An isoleucine on one helix of the target lay at the heart of the binding site, surrounded by side chains from the binder's third and fourth helices. The target was the high affinity nerve growth factor receptor from Araneoidea spiders, possibly a single domain of it, and the binder was a 93-residue helical minibinder. All structures were computed, and every statement about binding was inferred from them rather than measured.

Target sequence: MLPIRWMAPESITYGKFSLESDVWAYGVVLWEIFTLGKQPYYGHSNDEVVKLILQGILLSPPENSPPFICALMAGCWKTEVKDRFTFPEVYDMISPHIPDSRLVATPSQEDSDLRMDNENYLLPTGVTVLT

Starting binder: SEEAEEVQRLLEGNKREAVEELPGFSPEEKEEIIKLLREANRAYSRFLKRLIKALPYSVKKMRENLKEDMEIVEEYQKAVKKIKKIKKKKKKQ

Predicted starting complex, target first:
């Protein structure tokens, strides 16, 4: 059984599995996380899902997803490989949003990750709170 | 949605000052909003750290982490929902 619901258009059409199709699947797993585990394209048969993907009809992020996360998903789901985000680009998009600013490329930071340093700060950007 | 954008701006802001200056909220309400923003920020930052660590290992690592990341994202979503309730209640009176 092919994992159709996580497959990029080129994987469906040509059987191409690559770093670029992994980026597409990465977006789908991100979608699963923010929907708290919903099945991608719930209510559709596999045949219907193939048609949706090839037509460029995308999964919808949950309404309360942060716009940054929605932008990640959208960039992962570009039909053309040349327009799709690469993993280095995704890394560069995420890293500025991490409060401790030092990029955690080293694999040995698991114990230090249990400490939260942001006691009196929210995230570092200007924003109005008003409705 | 516009509400999701607003919450993300609050989470991305260093904004105890912005909350302190909100018109129409009591000091107690302002402290509750600050507490909830801190909770949401903690969960969101923790999730982003996990997300960036998974990148070198592809989708397989994200799937291994799925349950934990869903729990973290749920914490974020609950805090945001509570903030929206506080703001909605104030809008009505």
């Amino acid at each position: 059984m092919l994992p159709i619901r996580w497959m990029a258009p080129e994987s469906i059409t040509y059987g191409k599995f690559s770093l670029e199709s992994d980026v597409w699947a990465y977006g789908v797993v991100l979608w699963e996380i923010f929907t708290l585990g919903k099945q991608p394209y719930y209510g559709h048969s596999n045949d219907e899902v193939v048609k949706l993907i090839l037509q460029g009809i995308l999964l919808s992020p949950p309404e309360n997803s942060p716009p940054f996360i929605c932008a990640l998903m959208a960039g992962c789901w570009k039909t053309e490989v040349k327009d799709r985000f690469t993993f280095p680009e995704v890394y560069d998009m995420i890293s500025p949003h991490i409060p401790d600013s030092r990029l955690v490329a080293t694999p040995s930071q698991e114990d230090s990750d249990l400490r939260m340093d942001n006691e009196n700060y929210l995230l570092p950007t200007g924003v109005t709170v008003l409705t | 949605s516009e509400e999701a954008e607003e919450v993300q701006r609050l989470l991305e802001g260093n904004k105890r000052e912005a909350v302190e200056e909100l018109p129409g909220f009591s000091p107690e309400e302002k402290e509750e909003i600050i507490k909830l923003l801190r909770e949401a920020n903690r969960a969101y930052s923790r999730f982003l750290k996990r997300l960036i660590k998974a990148l070198p290992y592809s989708v397989k690592k994200m799937r291994e982490n799925l349950k934990e990341d869903m729990e973290i994202v749920e914490e974020y979503q609950k805090a945001v929902k509570k903030i929206k309730k506080i703001k909605k209640k104030k809008k009505k009176q």

That isoleucine, target Ile33, belonged to a largely hydrophobic surface with Tyr26, Val29, Leu30 and Phe34, bordered by Glu32 and Leu36. The binder's third helix also lay against target Tyr91, Ile94 and Ile98, and its first and fourth helices reached the target stretch from Glu63 to Pro67. Each candidate was made by a script from the parent sequence, meaning the best design up to that point, and compared with it.

## Candidate 1: positions 12, 41 and 53

Editing Glu12 to Ser, Asn41 to His and Lys53 to Glu left predicted affinity about the same. Binder positions 12 and 53 lost glancing contacts with target His97 and Val104, while His41 rested on target Met116 where the asparagine had grazed Tyr121. These peripheral contacts appeared to matter little in sum, and the edits were not kept.

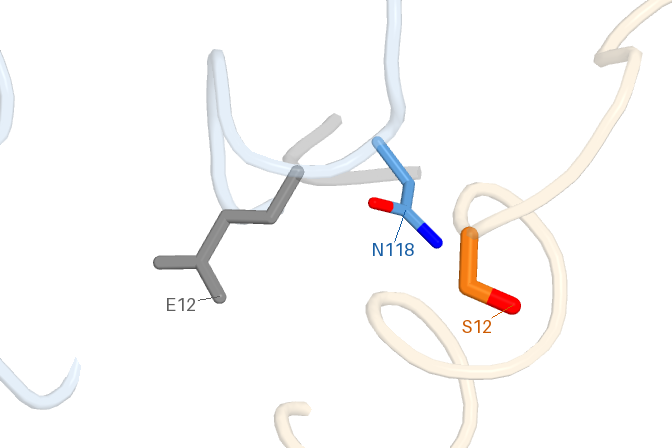
Glu12 to Ser near target Asn118, with the old binder laid onto the new pose, the old side chain in gray, the new one in orange and the target in blue. In every panel, a dashed line is a polar contact in that particular model; the text goes by what most predictions agree on, which may be fewer bonds.

## Candidate 2: position 66

With Leu66 to Lys, predicted affinity rose. The leucine, on the binder's fourth helix, had leaned on target Ile33. In a shifted pose, the lysine lay along target Glu32 and formed a salt bridge with it, while binder Arg63 lost its own bridge to that residue. A long side chain with a positive tip probably suited this acidic border of the hydrophobic patch. This candidate became the parent sequence.

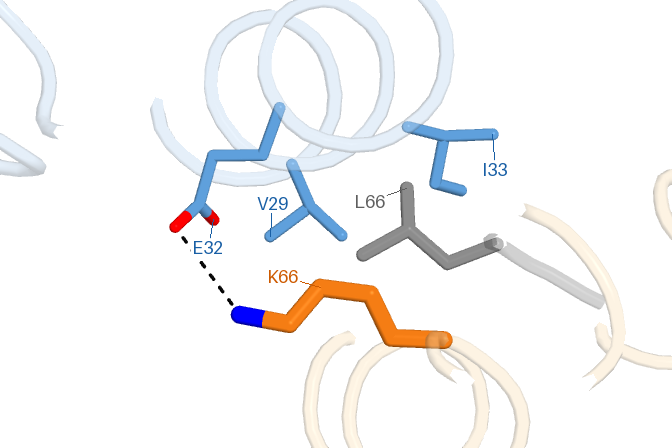
Leu66 to Lys with target Val29, Glu32 and Ile33.

## Candidate 3: positions 55, 62 and 76

Leu55 to Phe, Met62 to Ile and Tyr76 to Ala together made no appreciable difference to predicted affinity. In the loop between the binder's third and fourth helices, Phe55 kept target Tyr91 but gave up Tyr26, Phe87 and Val90. Binder Ile62 exchanged target Leu30 for Ile33, and Ala76 no longer reached target Pro66. New packing elsewhere, including binder Tyr44 against target Phe34, may have offset the losses. The parent sequence stood.

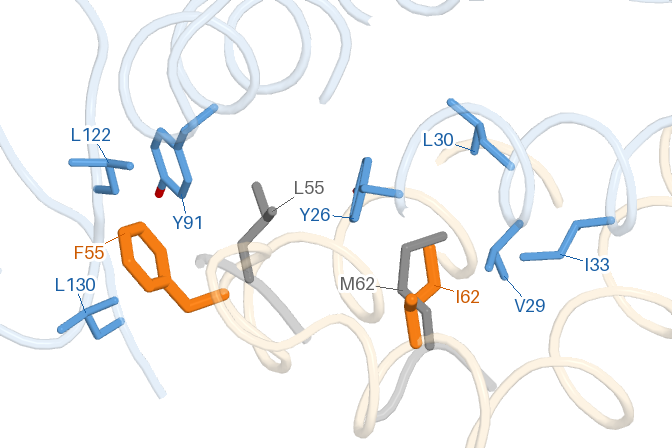
Leu55 to Phe and Met62 to Ile, with target residues including Tyr26, Val29, Leu30, Ile33 and Tyr91.

## Candidate 4: positions 1, 13 and 47

The combination of Ser1 to Thr, Gly13 to Asp and Phe47 to Leu was expected to reduce affinity sharply. From the third helix, binder Phe47 had spanned target Leu30, Ile33 and Phe34, whereas leucine reached only Phe34. Neighbouring binder Leu51 also lost target Tyr26 and Ile94. Positions 1 and 13 had no lasting contact before or after, so the missing ring was the likeliest cause, although it was not tested alone. The edits were discarded.

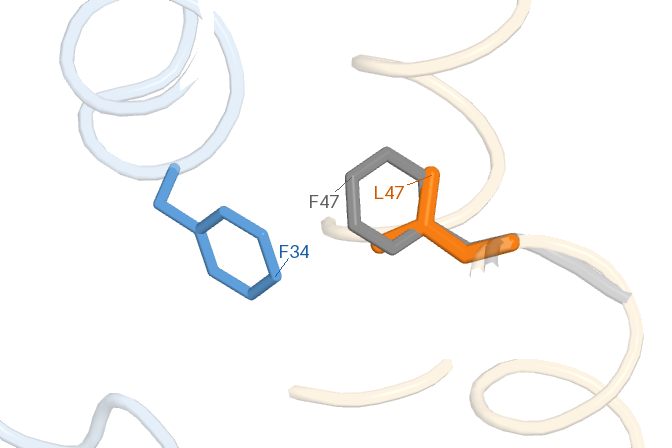
Phe47 to Leu beside target Phe34, with the old binder laid onto the new pose.

## Candidate 5: position 57

After the edit of Tyr57 to Phe, predicted affinity fell. This removed a hydroxyl group from the loop following the binder's third helix. The pose moved, but neither residue held a steady contact with the target, so the contacts did not explain the decline. Tyr57 was retained.

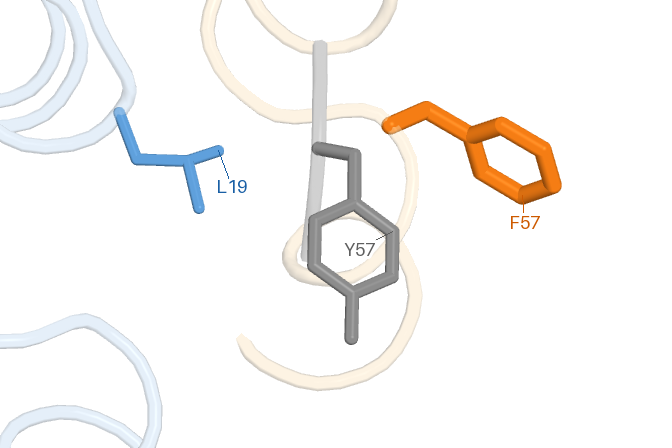
Tyr57 to Phe with target Leu19.

## Candidate 6: positions 47, 63 and 87

When Phe47 to Glu was combined with Arg63 to His and Lys87 to Gln, predicted affinity fell steeply. Binder Glu47 only brushed target Ile33 and Phe34, and binder Leu51 again lost target Tyr26 and Ile94. His63 settled against target Trp6, while position 87 stayed clear of the interface. Placing a carboxylate against a hydrophobic surface was probably costly, consistent with candidate 4, though the other edits could have contributed. None was kept.

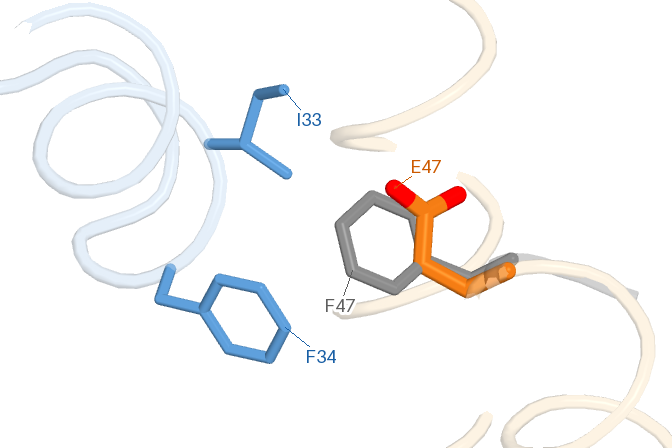
Phe47 to Glu with target Ile33 and Phe34, the old binder superimposed on the new pose.

## Candidate 7: position 74

Glu74 to Val was expected to reduce affinity greatly. Both residues at this fourth-helix position touched target Leu36, so the contacts offered little explanation beyond a shift in pose. Valine is less favorable in helices than glutamate and carries no charge, and either difference might have mattered. Glu74 stayed.

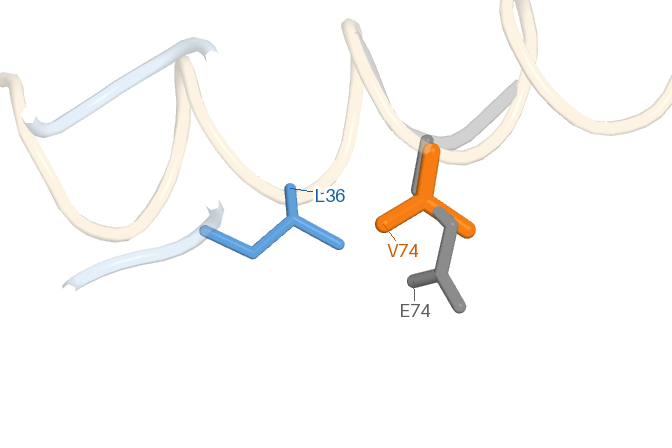
Glu74 to Val beside target Leu36, with the old binder laid onto the new pose.

## Candidate 8: position 76

Editing Tyr76 to Arg lowered predicted affinity. The binder's tyrosine ring had rested on target Pro66, and arginine found no steady partner. As the pose moved, binder Glu12 gained a hydrogen bond to target His97, but binder Tyr44, Phe47 and Leu51 each lost some packing. Because alanine had been tolerated here alongside other edits in candidate 3, the long charged side chain may have mattered more than the missing ring. The edit was dropped.

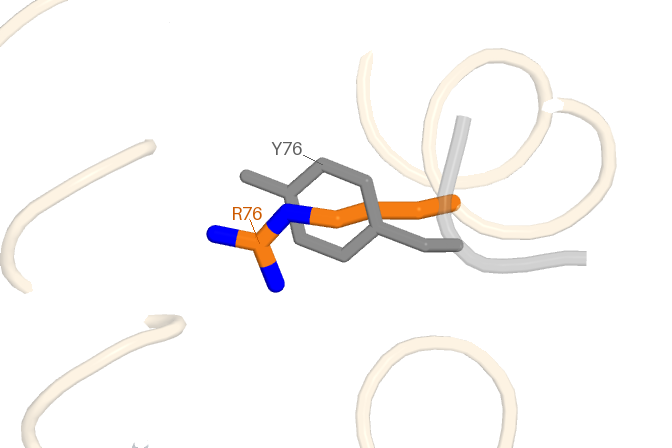
Tyr76 to Arg, with the old binder laid onto the new pose and no target residue near enough to draw.

## Candidate 9: position 80

With Val80 to Ala, predicted affinity fell. Neither side chain at this fourth-helix position made lasting contact with the target, and the shifted pose brought binder Asn41 against target Pro124. These contacts did not account for the result, though the smaller residue might have loosened the binder's own packing. Val80 was kept.

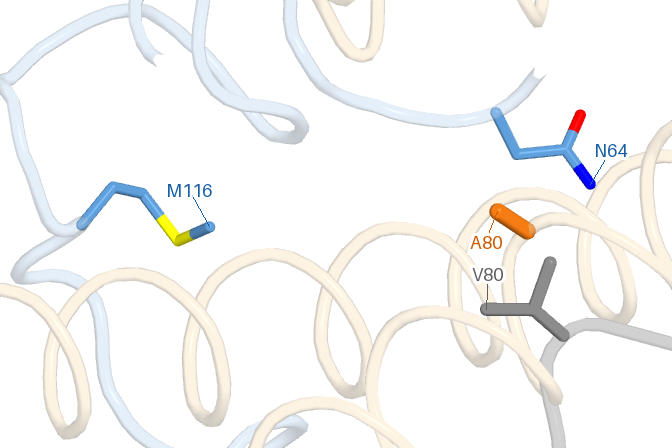
Val80 to Ala with target Asn64 and Met116.

## Candidate 10: position 56

Pro56 to Ala caused a large fall in predicted affinity. The proline had no steady target contact in the parent sequence, yet without it the binder could not be placed reliably. Proline restricts the backbone, so it plausibly shaped the loop connecting the two main binding helices. The edit was rejected.

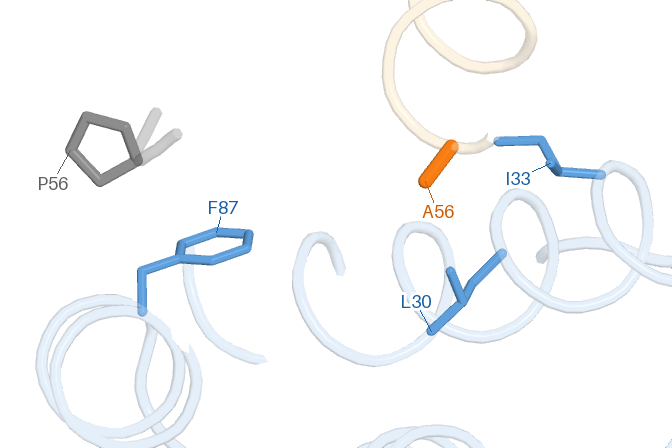
Pro56 to Ala with target Leu30, Ile33 and Phe87, the candidate laid onto the parent's pose.

## Candidate 11: position 70

Met70 to Tyr was expected to reduce affinity severely. The methionine, on the binder's fourth helix, had fitted against target Ile33 and Leu36, and with tyrosine no dependable binding arrangement emerged. A rigid ring with a polar tip probably could not occupy the space used by a flexible, unbranched chain. Met70 remained.

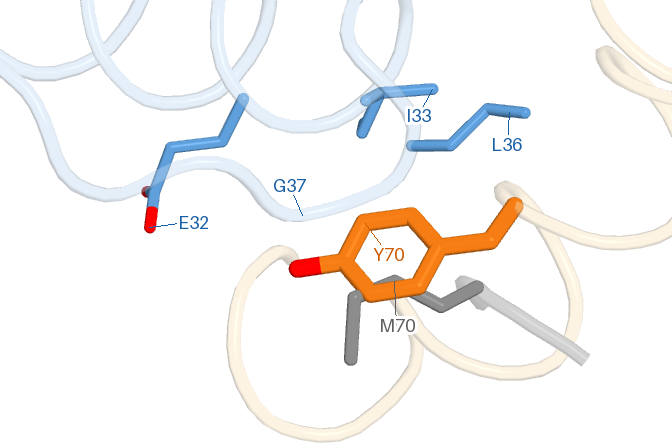
Met70 to Tyr with target Glu32, Ile33, Leu36 and Gly37.

## Candidate 12: positions 41, 44 and 56

With Asn41 to His, Tyr44 to Val and Pro56 to Thr, predicted affinity fell far below that of the parent sequence. Binder Asn41 had touched target Leu114, and binder Tyr44 had covered target Pro66 and Ile69, but the new complex was too uncertain to assign contacts. Replacing Pro56 alone had done the same in candidate 10, making it a reasonable suspect, although loss of the Tyr44 ring could have added to the effect. The edits were set aside.

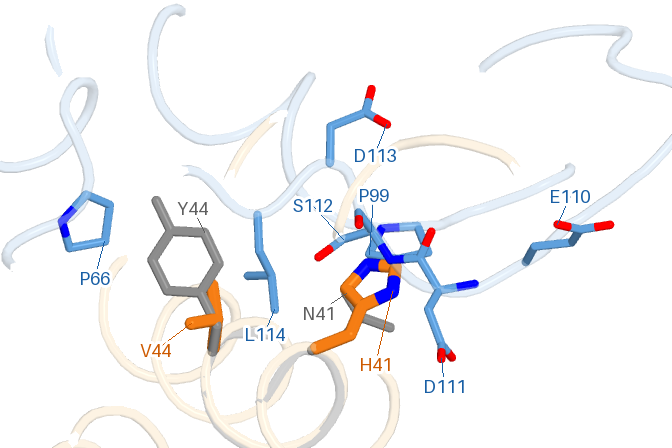
Asn41 to His and Tyr44 to Val, laid onto the parent's pose, with target residues including Pro66, Pro99 and Leu114.

## Candidate 13: position 81

Lys81 to Val left predicted affinity essentially level. The lysine, late in the binder's fourth helix, had no regular partner on the target, and valine only skimmed target Asn64 in a shifted pose. The position seemed to contribute little, and the parent sequence was unchanged.

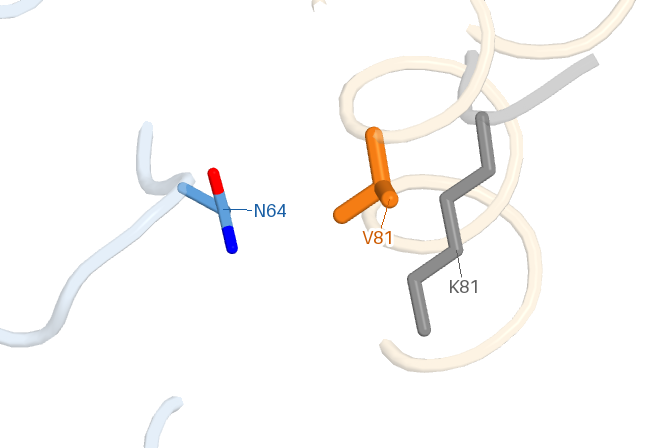
Lys81 to Val beside target Asn64.

## Candidate 14: position 40

After Ala40 to Val, predicted affinity fell sharply. The alanine, on the binder's third helix, had made no steady target contact. Valine met target Leu123, and binder Tyr44 and Leu48 gained packing against target Phe68, so the contacts did not explain the loss. A branched side chain may have strained the helix or crowded the binder's interior. Ala40 was retained.

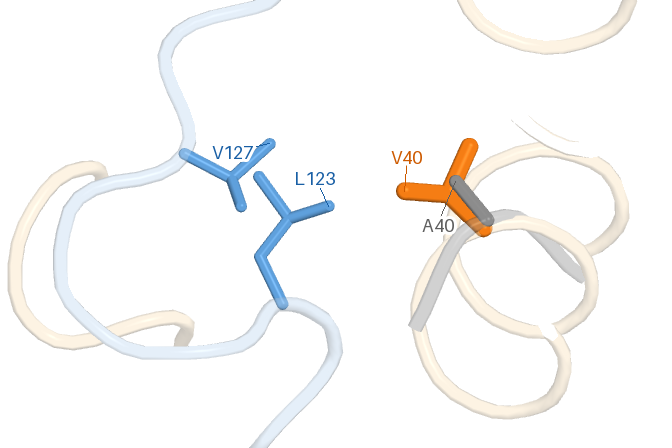
Ala40 to Val with target Leu123 and Val127, the old binder superimposed on the new pose.

## Candidate 15: position 55

Leu55 to Ser was expected to enhance affinity. The binder's loop leucine had nestled among target Tyr26, Phe87, Val90 and Tyr91, whereas serine made only light contact with that patch. The contacts therefore did not explain the gain. Phenylalanine had also shed much of this packing without a net penalty in candidate 3, suggesting that it was dispensable, and a small polar residue may have suited the turn better. This candidate became the parent sequence, carrying Ser55 and Lys66.

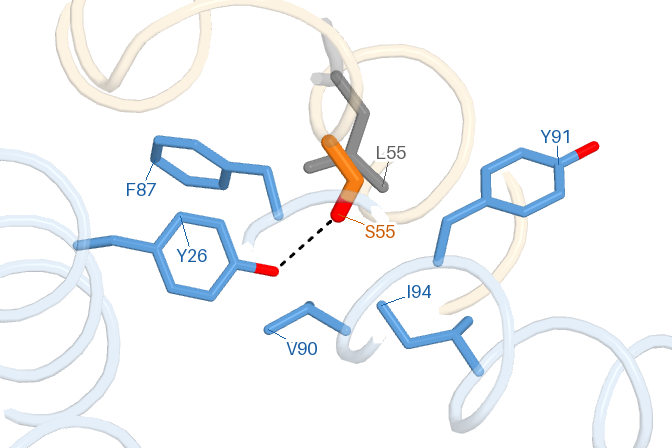
Leu55 to Ser with target Tyr26, Phe87, Val90, Tyr91 and Ile94.

## Candidate 16: positions 37, 51 and 87

When Leu37 to Ile, Leu51 to Ile and Lys87 to Leu were made together, predicted affinity rose. On the third helix, position 37 moved from target Leu122 and Leu123 to Leu103, and Ile51 kept target Ile94 while releasing Tyr26 and Leu30. Position 87 lost its contact with target Leu130. In the shifted pose, binder Ser1 hydrogen-bonded to target Glu63, and binder Ala4 packed against the same residue. This reseating may have supplied the gain, but no single edit could be credited. All three entered the parent sequence.

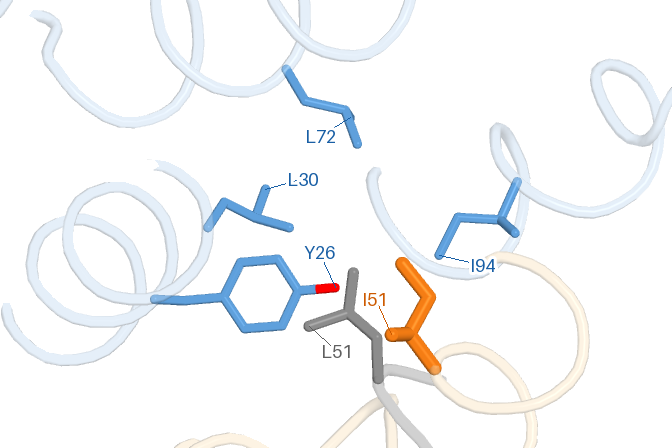
Leu51 to Ile with target Tyr26, Leu30, Leu72 and Ile94.

## Candidate 17: position 42

Arg42 to Ser had no clear effect on predicted affinity. The third-helix arginine had lacked a steady target partner, and serine merely grazed target Leu122. Binder Leu48 regained target His97 while the binder's N-terminus lost part of its contact with target Glu63, changes that may have cancelled out. The edit was not adopted.

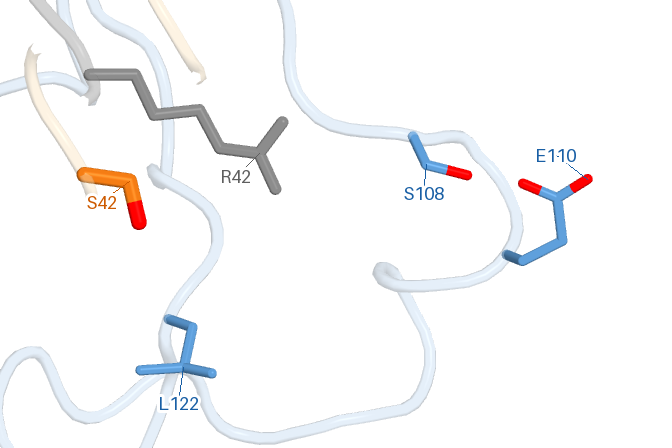
Arg42 to Ser with target Ser108, Glu110 and Leu122.

## Candidate 18: position 37

With Ile37 to Met, predicted affinity held about steady. Binder Ile37 had sat against target Leu103, which methionine touched only faintly. Close packing at this edge was apparently not essential, and the parent sequence kept Ile37.

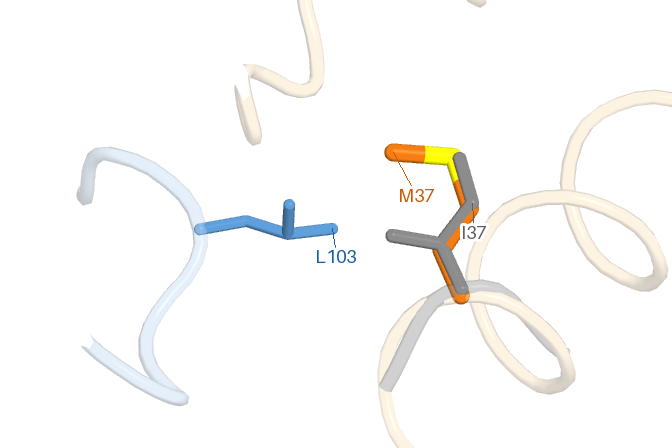
Ile37 to Met beside target Leu103, with the old binder laid onto the new pose.

## Resulting design and target preferences

Candidate 16 was the best design overall, with predicted affinity far above that of the starting binder. It carried Leu37 to Ile, Leu51 to Ile, Leu55 to Ser, Leu66 to Lys and Lys87 to Leu, and its interface was modelled with confidence.

Final binder: SEEAEEVQRLLEGNKREAVEELPGFSPEEKEEIIKLIREANRAYSRFLKRIIKASPYSVKKMRENKKEDMEIVEEYQKAVKKIKKILKKKKKQ

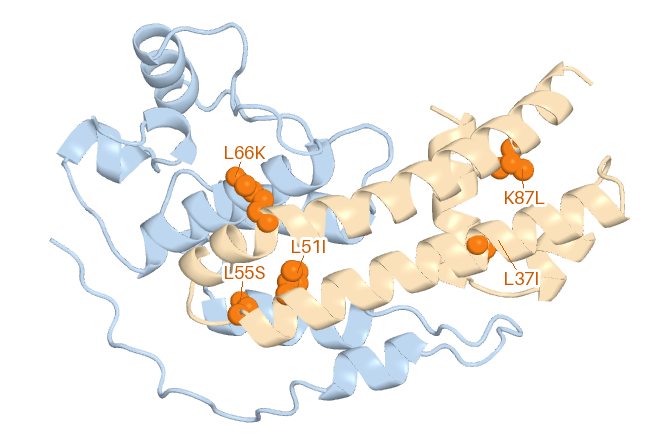
The whole final complex, with the target in pale blue, the binder in pale orange and side chains that differ from the start as orange spheres.

The predictions favored a hydrophobic centre with polar partners at its rim. At the centre, they favored an aromatic ring at binder position 47, across target Leu30, Ile33 and Phe34, and a flexible methionine at position 70, against target Ile33 and Leu36. Binder Val59 and Met62 covered target Tyr26 and Val29, aliphatic residues at positions 48, 51 and 52 met target Ile94, and binder Tyr44 and Tyr76 lay on target Pro66, although most of these were not tested individually. At the rim, lysine was preferred to leucine at position 66, opposite target Glu32, and the final model placed binder Ser1 and Lys84 in polar contact with target Glu63.

In the binder's connecting loop, the predictions favored serine at 55, proline at 56 and tyrosine at 57. They argued against a smaller or acidic residue at 47, tyrosine at 70, valine at 40 or 74, arginine at 76 and alanine at 80. Added contact did not reliably raise predicted affinity, so the favored design covered the hydrophobic patch and paired with its acidic border while preserving the residues that probably held the binder in shape.